Side-chain replacements in a nanobody against an enterobacterial chaperone

The target is a molecular chaperone from Enterobacteriaceae, possibly a single domain of the full protein. The site is a short exposed strand with neighbouring helices and loops. The binder is a 121-residue nanobody, numbered sequentially along its chain. All structures and outcomes here are computed, and none has been checked by experiment.

Target sequence: MNAESPDTLFYHGTPVSSSWELTGLLLRDFFYAADTAALSQSLTAMSNYFIQEQHVTIKEVNWREVEYDFNRLFVGPQAVLAAPYSSVYLDAETLLMGKSTQQVKELYQALGIIIANENQTPEDHISYEIEACLLLVKNNTANAHHDALCWFISEHLALWLPQFVEKIINNAVTPSIKAAAMLLTNWFGELKSRVLL

Starting nanobody: QVQLVESGGGLVQAGGSLRLSCAASGFDTDVYDSHWYRQAPGKEREWVAAILAGGSNTHYADSVKGRFTISRDNAKNTVYLQMNSLKPEDTAVYYCNVVRLYLEGPTQNYWGQGTQVTVSS

Predicted starting complex, target first:
């Protein structure tokens, strides 16, 4: 492994190897954003990868409006419009920390994946689920993680991501957040191609 | 202080056996994916075998499958590579590598300094 190039982006000790991987990292950073600076940084970097029909001019973005929209959709303190947790869409109670959260915890345990910043964010948060896919794809030597990826894609992500994106598209008021949601759909489509086909 | 120390390399006749050890200190290997890689002179480093975190799930490169066995002894904090039916093309420096997968944080990725394996015909 050679890390001497100053312009080479690294993830888990190796160079970022594709636009799919970079897009996934940017989507993870977007959904995990805790302040306006993180939000603007991730969306600005993502804008190079937006689907062409999504016309977003970064210089014209009002980042305070984007942050308000982001908080309305994903964070609170009001009831969120597009909760970024799989259990909200998959479990009968539609509550955080439900049965599907436990399934995701068990998947991470079986694969030796841990959360570096052990905070109170549930394991089924979209940012963690995106990154789990990135980790498993990157560390899939000899297809060691292929079965886990197939389950995660087909029996978990595919069952909730379309609903999550639909909630974003129907409720977001800023074009940049809508563009990010469309990019997530495209990114997931490419993940399916890489793993299932 | 995190350290990986490989040992067990040497000169062996074709058809022979060696057992490589990777002794870890400063962390527990059972929470890392552990790998063996090898690098022959003038060639790129190639992956040989893995034993995954949290269990005994093992994987091998096609070129060594059936001849090499990776294992872990948690009490000794050591990862092993048992190499049987050695061939001259197995000649390389063998490296131990451990990786801990983190969500929302940087990967921890450590390498040993390597141990030479030479298989004579």
């Amino acid at each position: 492994m050679n890390a001497e190039s100053p312009d080479t982006l690294f993830y888990h000790g190796t160079p970022v190897s594709s636009s799919w991987e970079l897009t996934g990292l940017l989507l993870r950073d977007f959904f995990y954003a805790a302040d306006t600076a993180a939000l603007s940084q991730s969306l600005t970097a993502m804008s190079n990868y937006f689907i062409q029909e999504q016309h977003v001019t970064i210089k014209e973005v009002n980042w305070r409006e984007v942050e308000y929209d982001f908080n309305r959709l994903f964070v609170g303190p009001q009831a969120v419009l597009a909760a970024p947790y799989s259990s909200v869409y998959l479990d009968a109670e539609t509550l955080l920390m439900g049965k599907s959260t436990q399934q995701v915890k068990e998947l991470y345990q079986a694969l030796g994946i841990i959360i570096a910043n052990e905070n109170q964010t549930p394991e089924d948060h979209i940012s963690y689920e995106i990154e789990a896919c990135l980790l498993l794809v990157k560390n899939n030597t000899a297809n060691a993680h292929h079965d886990a990826l197939c389950w995660f894609i087909s029996e978990h992500l595919a069952l909730w991501l379309p609903q999550f994106v639909e909630k974003i598209i129907n409720n977001a008021v800023t074009p940049s957040i809508k563009a990010a949601a469309m990019l997530l759909t495209n990114w997931f489509g490419e993940l399916k191609s890489r793993v299932l086909l | 202080q995190v350290q990986l120390v490989e040992s067990g390399g040497g000169l062996v006749q074709a058809g022979g056996s060696l057992r490589l050890s990777c002794a870890a200190s400063g962390f527990d290997t059972d929470v890392y994916d552990s790998h063996w890689y090898r690098q022959a002179p003038g060639k790129e480093r190639e992956w040989v075998a893995a034993i995954l975190a949290g269990g005994s799930n093992t994987h091998y490169a096609d070129s060594v499958k059936g001849r090499f066995t990776i294992s872990r002894d948690n009490a000794k904090n050591t990862v092993y590579l048992q190499m049987n039916s050695l061939k001259p093309e197995d000649t390389a420096v063998y490296y131990c590598n451990v990786v801990r997968l983190y969500l929302e944080g940087p990967t921890q990725n450590y390498w040993g300094q390597g141990t030479q394996v030479t298989v004579s015909s």

At the start, binder Leu101 and Leu103 in CDR3 form backbone hydrogen bonds with target Ile114 and Ala116. CDR2 and framework Trp47 meet a second patch, around target Thr141 to His145. Each round makes one replacement in the working design, the best so far.

Round 1 is Thr107Ile in CDR3, where the threonine touches and hydrogen-bonds to target His12. Carrying Thr107Ile, the binder is predicted to attach less firmly. The model gives no reliable pose, so the cost of losing the hydroxyl is only a guess. Thr107 stays.

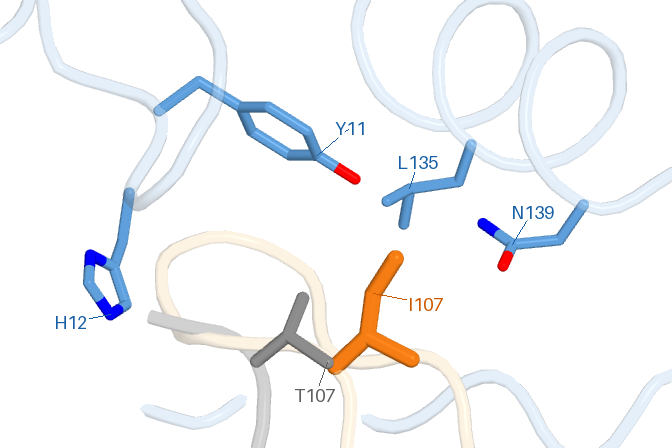
Thr107Ile near target Tyr11 and His12, with the old side chain gray, the new one orange and target residues blue. These views use one predicted model apiece and draw its polar contacts as dashes; some don't hold up in repeat predictions, and the text doesn't count them.

Round 2 is Glu104Phe in CDR3. The glutamate lies against target Tyr32 and Tyr128, and its backbone hydrogen-bonds to target Glu131. Modelled against the target, the variant shows a large gain in affinity. Phenylalanine keeps those contacts and adds target Arg28, Asn117 and Ser127. It probably helps by removing a negative charge near Glu131 while still covering the tyrosines. Phe104 enters the working design.

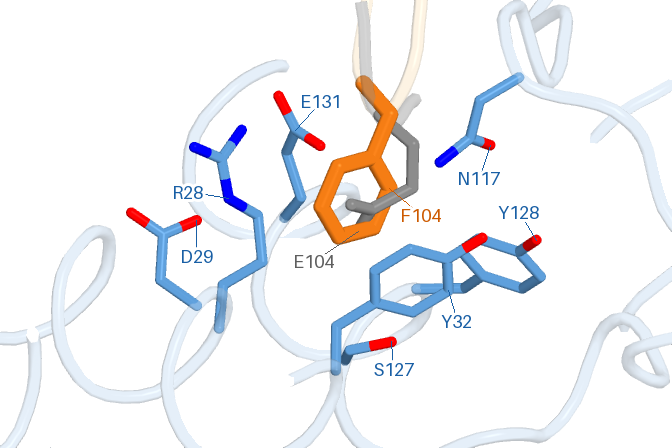
Glu104Phe among target Arg28, Tyr32, Tyr128 and Glu131.

Round 3 is Leu52Met in CDR2, where leucine rests on target Ala144 and His145. The variant is predicted to perform on par with the working design. Methionine touches only Ala144, but similar nonpolar bulk seems to suffice. Leu52 stays.

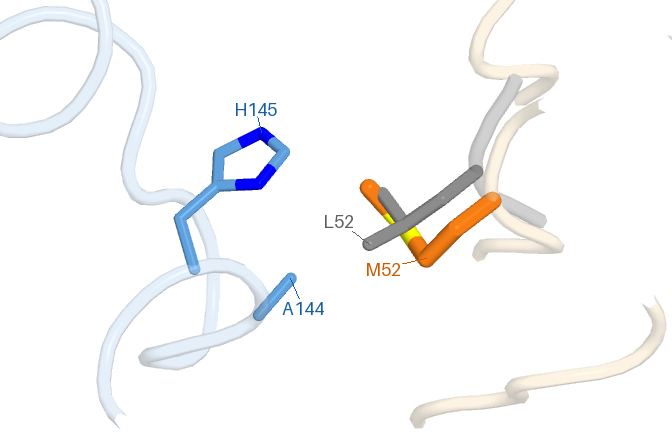
Leu52Met beside target Ala144 and His145.

Round 4 is Arg100Ile in CDR3, where arginine leans on target Ile114. Predicted engagement of the target intensifies. Isoleucine keeps that contact, and CDR1 gains others: binder Thr29 meets target Ile114, and binder Val31 meets target Gln109 and Gly112. A compact, uncharged residue may suit this hydrophobic spot and let CDR1 settle closer. Ile100 is carried forward.

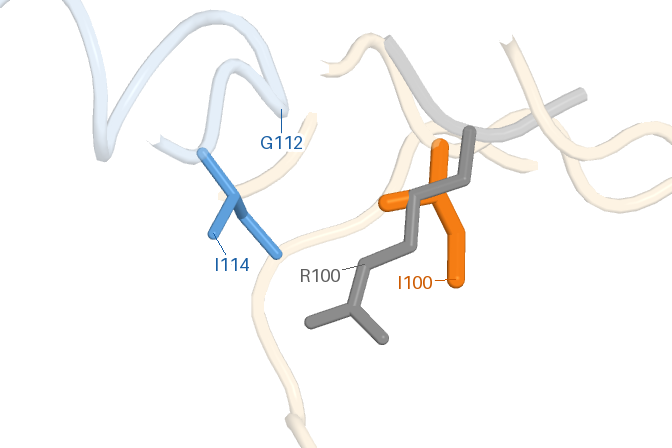
Arg100Ile beside target Gly112 and Ile114.

Round 5 is Leu103Pro in CDR3. Leucine nestles among target Tyr108, Ile113, Ile115, Tyr128, Glu131, Ala132 and Leu135, and pairs its backbone with Ile114 and Ala116. The prediction flags a large possible loss of affinity. Both backbone bonds disappear, along with the Tyr108 and Ala132 contacts. Proline has no amide hydrogen and a short reach, so it likely spoils both strand pairing and pocket filling. Leu103 stays.

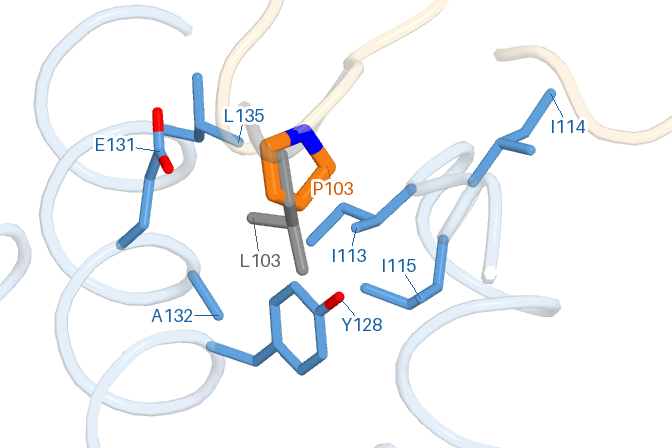
Leu103Pro among target Ile113, Ile115, Tyr128 and Leu135.

Round 6 is Ala53Val in CDR2, where alanine shares a backbone hydrogen bond with target Ala110. The binder with Ala53Val is a comparable predicted hit to the working design. Valine trades that bond for contact with target Ala110 and Leu111, while binder Val31, Ile100 and Leu101 each give up an interaction. The changes appear to cancel, and Ala53 stays.

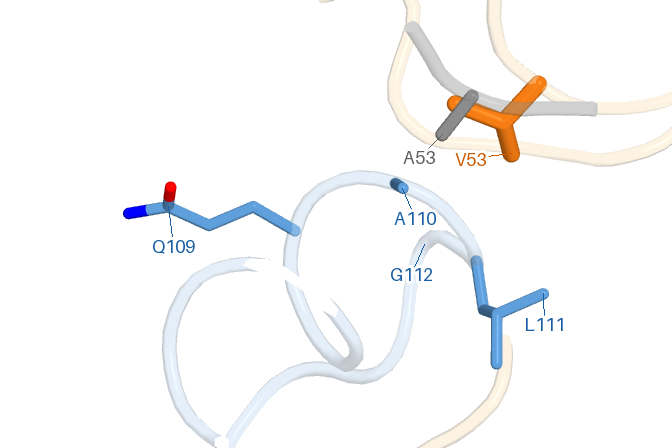
Ala53Val beside target Ala110 and Leu111.

Round 7 is His59Val in CDR2. Histidine sits against target Ala144 and hydrogen-bonds to its backbone. With valine here, the binder is expected to attach less firmly. The Ala144 contact survives without the bond. In CDR1, binder Thr29 and Val31 lose contacts as binder Tyr32 meets target Gly112 and Ile114. Histidine's particular shape and polarity may help seat the binder, and it stays.

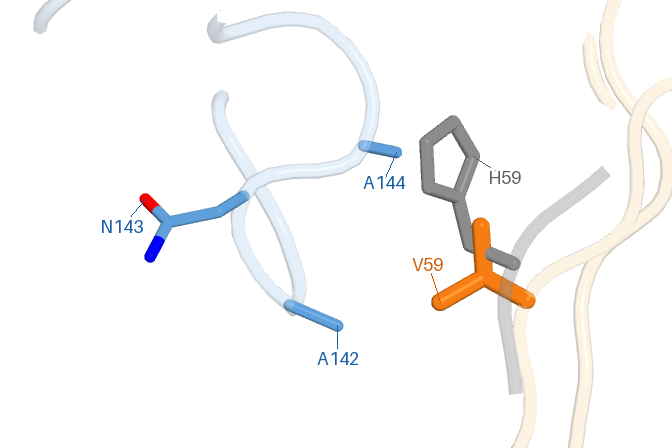
His59Val near target Ala142, Asn143 and Ala144.

Round 8 is Leu101Ala in CDR3. Leucine touches target Ile113 and Asn139, and its backbone bonds to Gly112 and Ile114. The variant shows a large computed loss in affinity. Alanine keeps both bonds but touches target Leu135 instead, and the backbone of binder Tyr102 gains a bond to target His12. A methyl group probably leaves too much space unfilled between strand and helix. Leu101 stays.

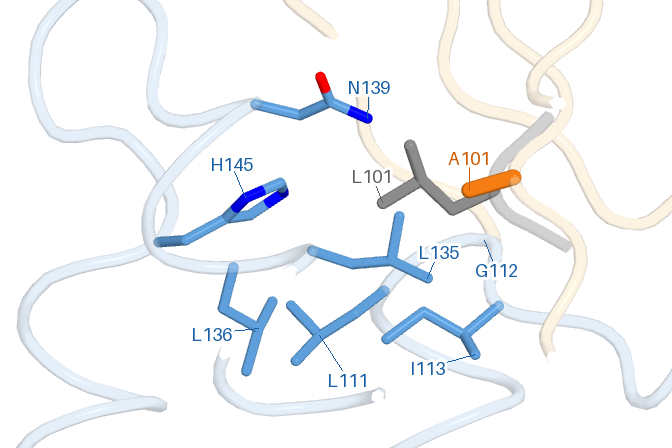
Leu101Ala among target Ile113, Leu135 and Asn139.

Round 9 is Tyr102Asp in CDR3, where tyrosine covers target Ile114 and Ala116. In the model, the variant performs far worse than the working design. Its pose is too uncertain to read contacts from, though a small charged group is plausibly a poor cover for nonpolar residues. Tyr102 stays.

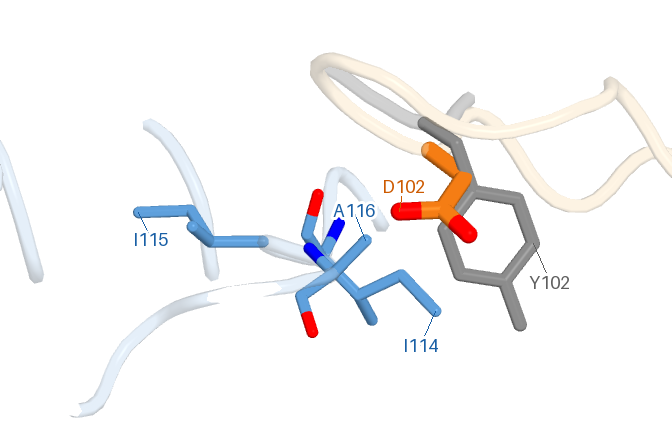
Tyr102Asp beside target Ile114, Ile115 and Ala116.

Round 10 is Leu101Thr, at the leucine that touches target Ile113 and Asn139 and pairs with the strand. Predicted engagement wanes sharply. Threonine keeps the backbone bonds and Ile113 and touches target Leu135, but binder Leu103 loses target Ala132. Like alanine, threonine misses Asn139, suggesting that this position needs leucine's length. Leu101 stays.

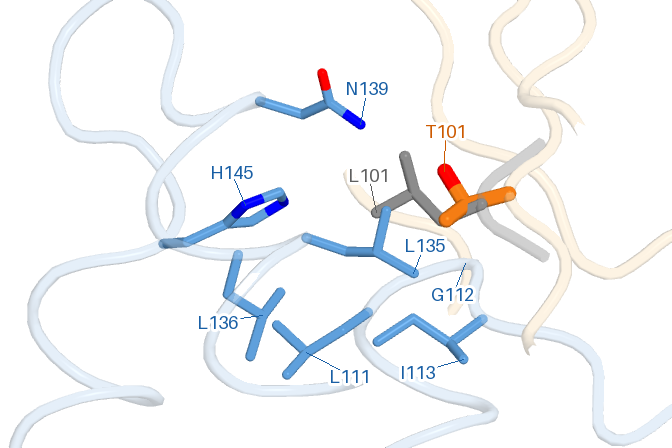
Leu101Thr among target Ile113, Leu135 and Asn139.

Round 11 is Phe104Gln. The ring contacts target Arg28, Tyr32, Ser127 and Tyr128, with a backbone bond to Glu131. The prediction flags this as possibly neutral for affinity. Glutamine keeps both tyrosines and the backbone bond, and adds a side-chain bond to Glu131, while binder Ala53 and Ile100 each lose an interaction. Glutamine resembles the original glutamate without its charge, so charge was likely the earlier handicap and a ring seems optional. Phe104 stays.

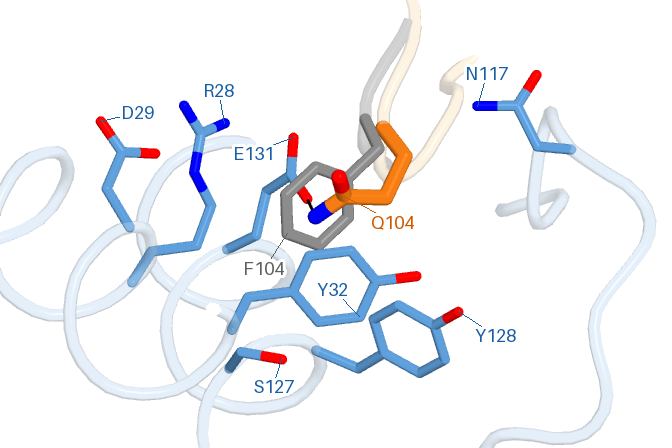
Phe104Gln among target Tyr32, Tyr128 and Glu131.

Round 12 is Asp33Arg in CDR1, where aspartate hydrogen-bonds to target His145. The binder with Asp33Arg is a stronger predicted hit than the working design. Arginine retains a bond to His145 and also bonds to the backbone of target Leu111 and Asn139. Its length and multiple donor groups probably let it bridge both parts of the site. Arg33 joins the working design.

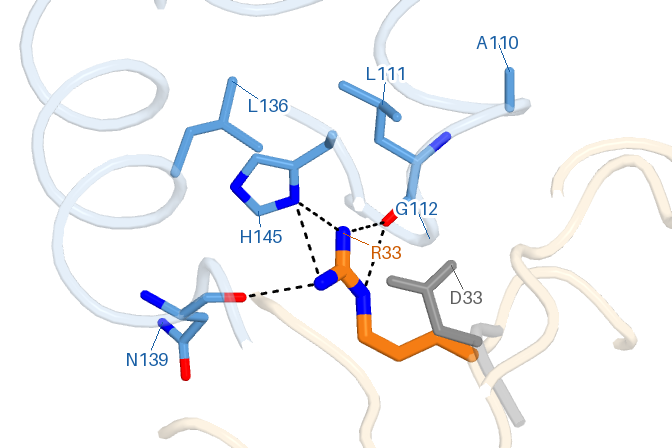
Asp33Arg among target Leu111, Asn139 and His145.

Round 13 is His59Tyr, at the histidine that touches target Ala144 and bonds to its backbone. Carrying His59Tyr, the binder is predicted to attach far less firmly. Tyrosine keeps both interactions, so local contacts do not explain the drop. The larger ring may shift the binder: its Arg33 loses the bond to target Leu111, other contacts rearrange, and its Gly105 and Thr107 bond to target His12. His59 stays.

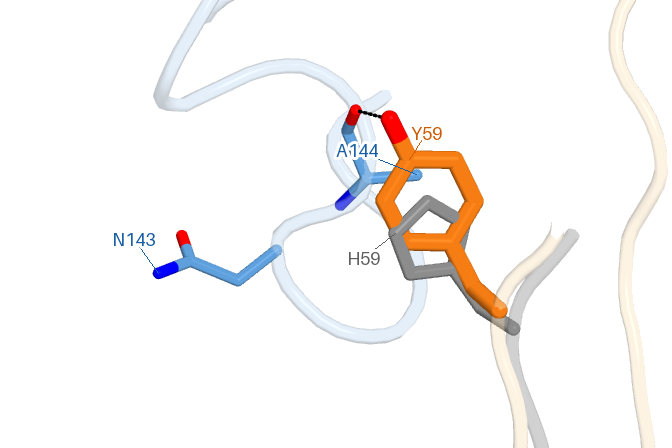
His59Tyr beside target Asn143 and Ala144.

Round 14 is Arg33Ile. Arginine bonds to target His145 and the backbone of Leu111 and Asn139. Modelled against the target, this variant suffers a large loss in affinity. Isoleucine touches Leu111 and His145 but cannot hydrogen-bond through its side chain, and nonpolar contact is apparently no substitute. Arg33 stays.

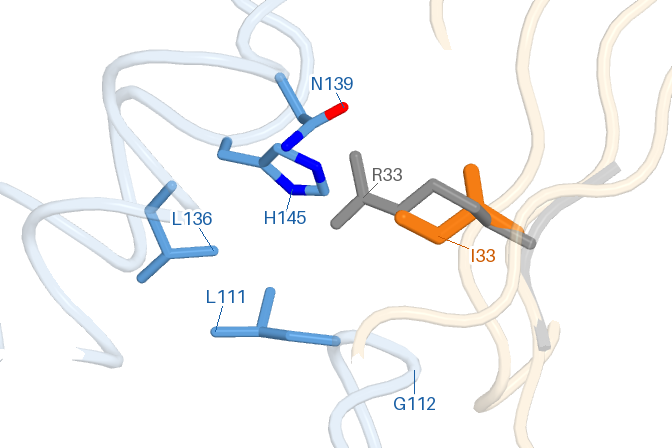
Arg33Ile among target Leu111, Asn139 and His145.

Round 15 is Phe104Ser, at the ring that contacts target Arg28, Tyr32, Asn117, Ser127 and Tyr128. The variant is predicted to perform worse than the working design. Only the backbone bond to target Glu131 remains, and binder His35 loses target Thr141. Serine is uncharged but seems too short to reach the tyrosines that phenylalanine and glutamine cover. Phe104 stays.

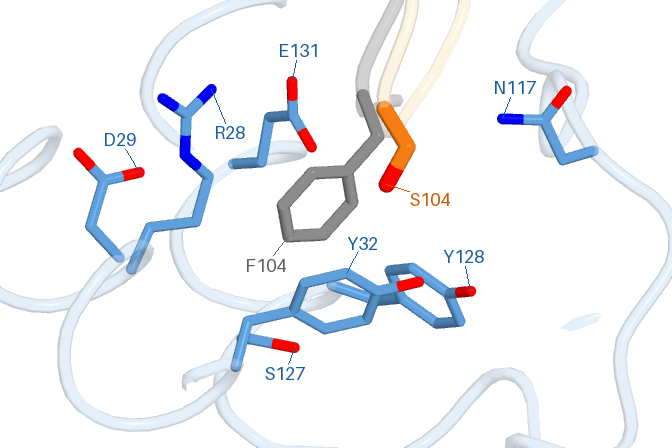
Phe104Ser among target Arg28, Tyr32, Tyr128 and Glu131.

Round 16 is Leu52Ser, at the leucine resting on target Ala144 and His145. Computed engagement falls steeply. Serine leaves both and only grazes target Ala110. Binder Arg33 trades its bond to target Leu111 for simple contact, binder His35 and Ala53 lose contacts, and binder Gly105 and Thr107 bond to target His12. Since methionine is tolerated, the missing nonpolar bulk is the likely cause. Leu52 stays.

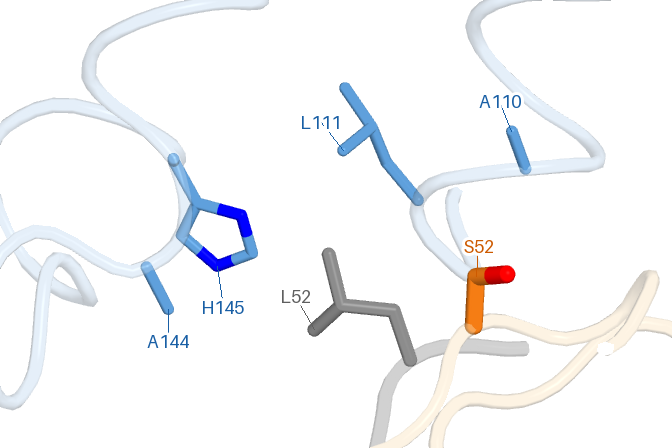
Leu52Ser near target Ala110, Ala144 and His145.

The best design overall carries Glu104Phe, Arg100Ile and Asp33Arg. It is predicted to bind far better than the start, with a confidently modelled interface.

Final nanobody: QVQLVESGGGLVQAGGSLRLSCAASGFDTDVYRSHWYRQAPGKEREWVAAILAGGSNTHYADSVKGRFTISRDNAKNTVYLQMNSLKPEDTAVYYCNVVILYLFGPTQNYWGQGTQVTVSS

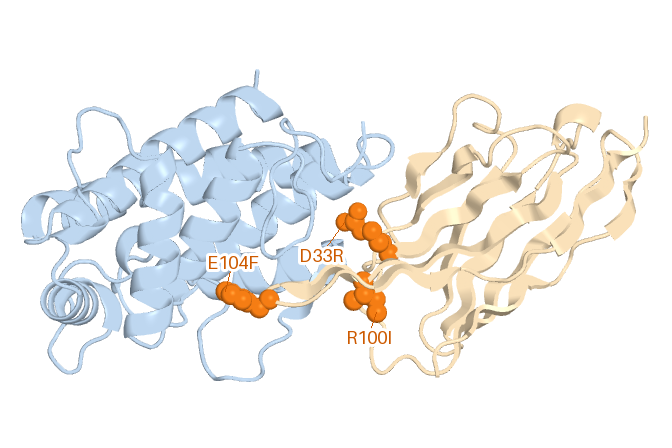
The whole final complex, with the target pale blue, the binder pale orange and the side chains that differ from the start as orange spheres.

For this target, the predictions favor a CDR3 that pairs its backbone with target Gly112, Ile114 and Ala116. They favor leucines at binder positions 101 and 103 to fill the space between strand and helices, with Ile100 and Tyr102 covering target Ile114. Binder position 104 does best with an uncharged side chain long enough to reach target Tyr32 and Tyr128, such as phenylalanine or glutamine.

Outside CDR3, they favor arginine at binder position 33 to bond with target Leu111, Asn139 and His145, leucine or methionine at 52, and histidine at 59 against target Ala144. Position 53 accepts alanine or valine. They disfavor proline at 103, acidic residues at 102 or 104, short side chains at 52, 101 or 104, isoleucine at 33 or 107, and valine or tyrosine at 59. New backbone bonds to target His12 appear only in variants predicted to bind much more weakly, so an added hydrogen bond alone is no sign of progress.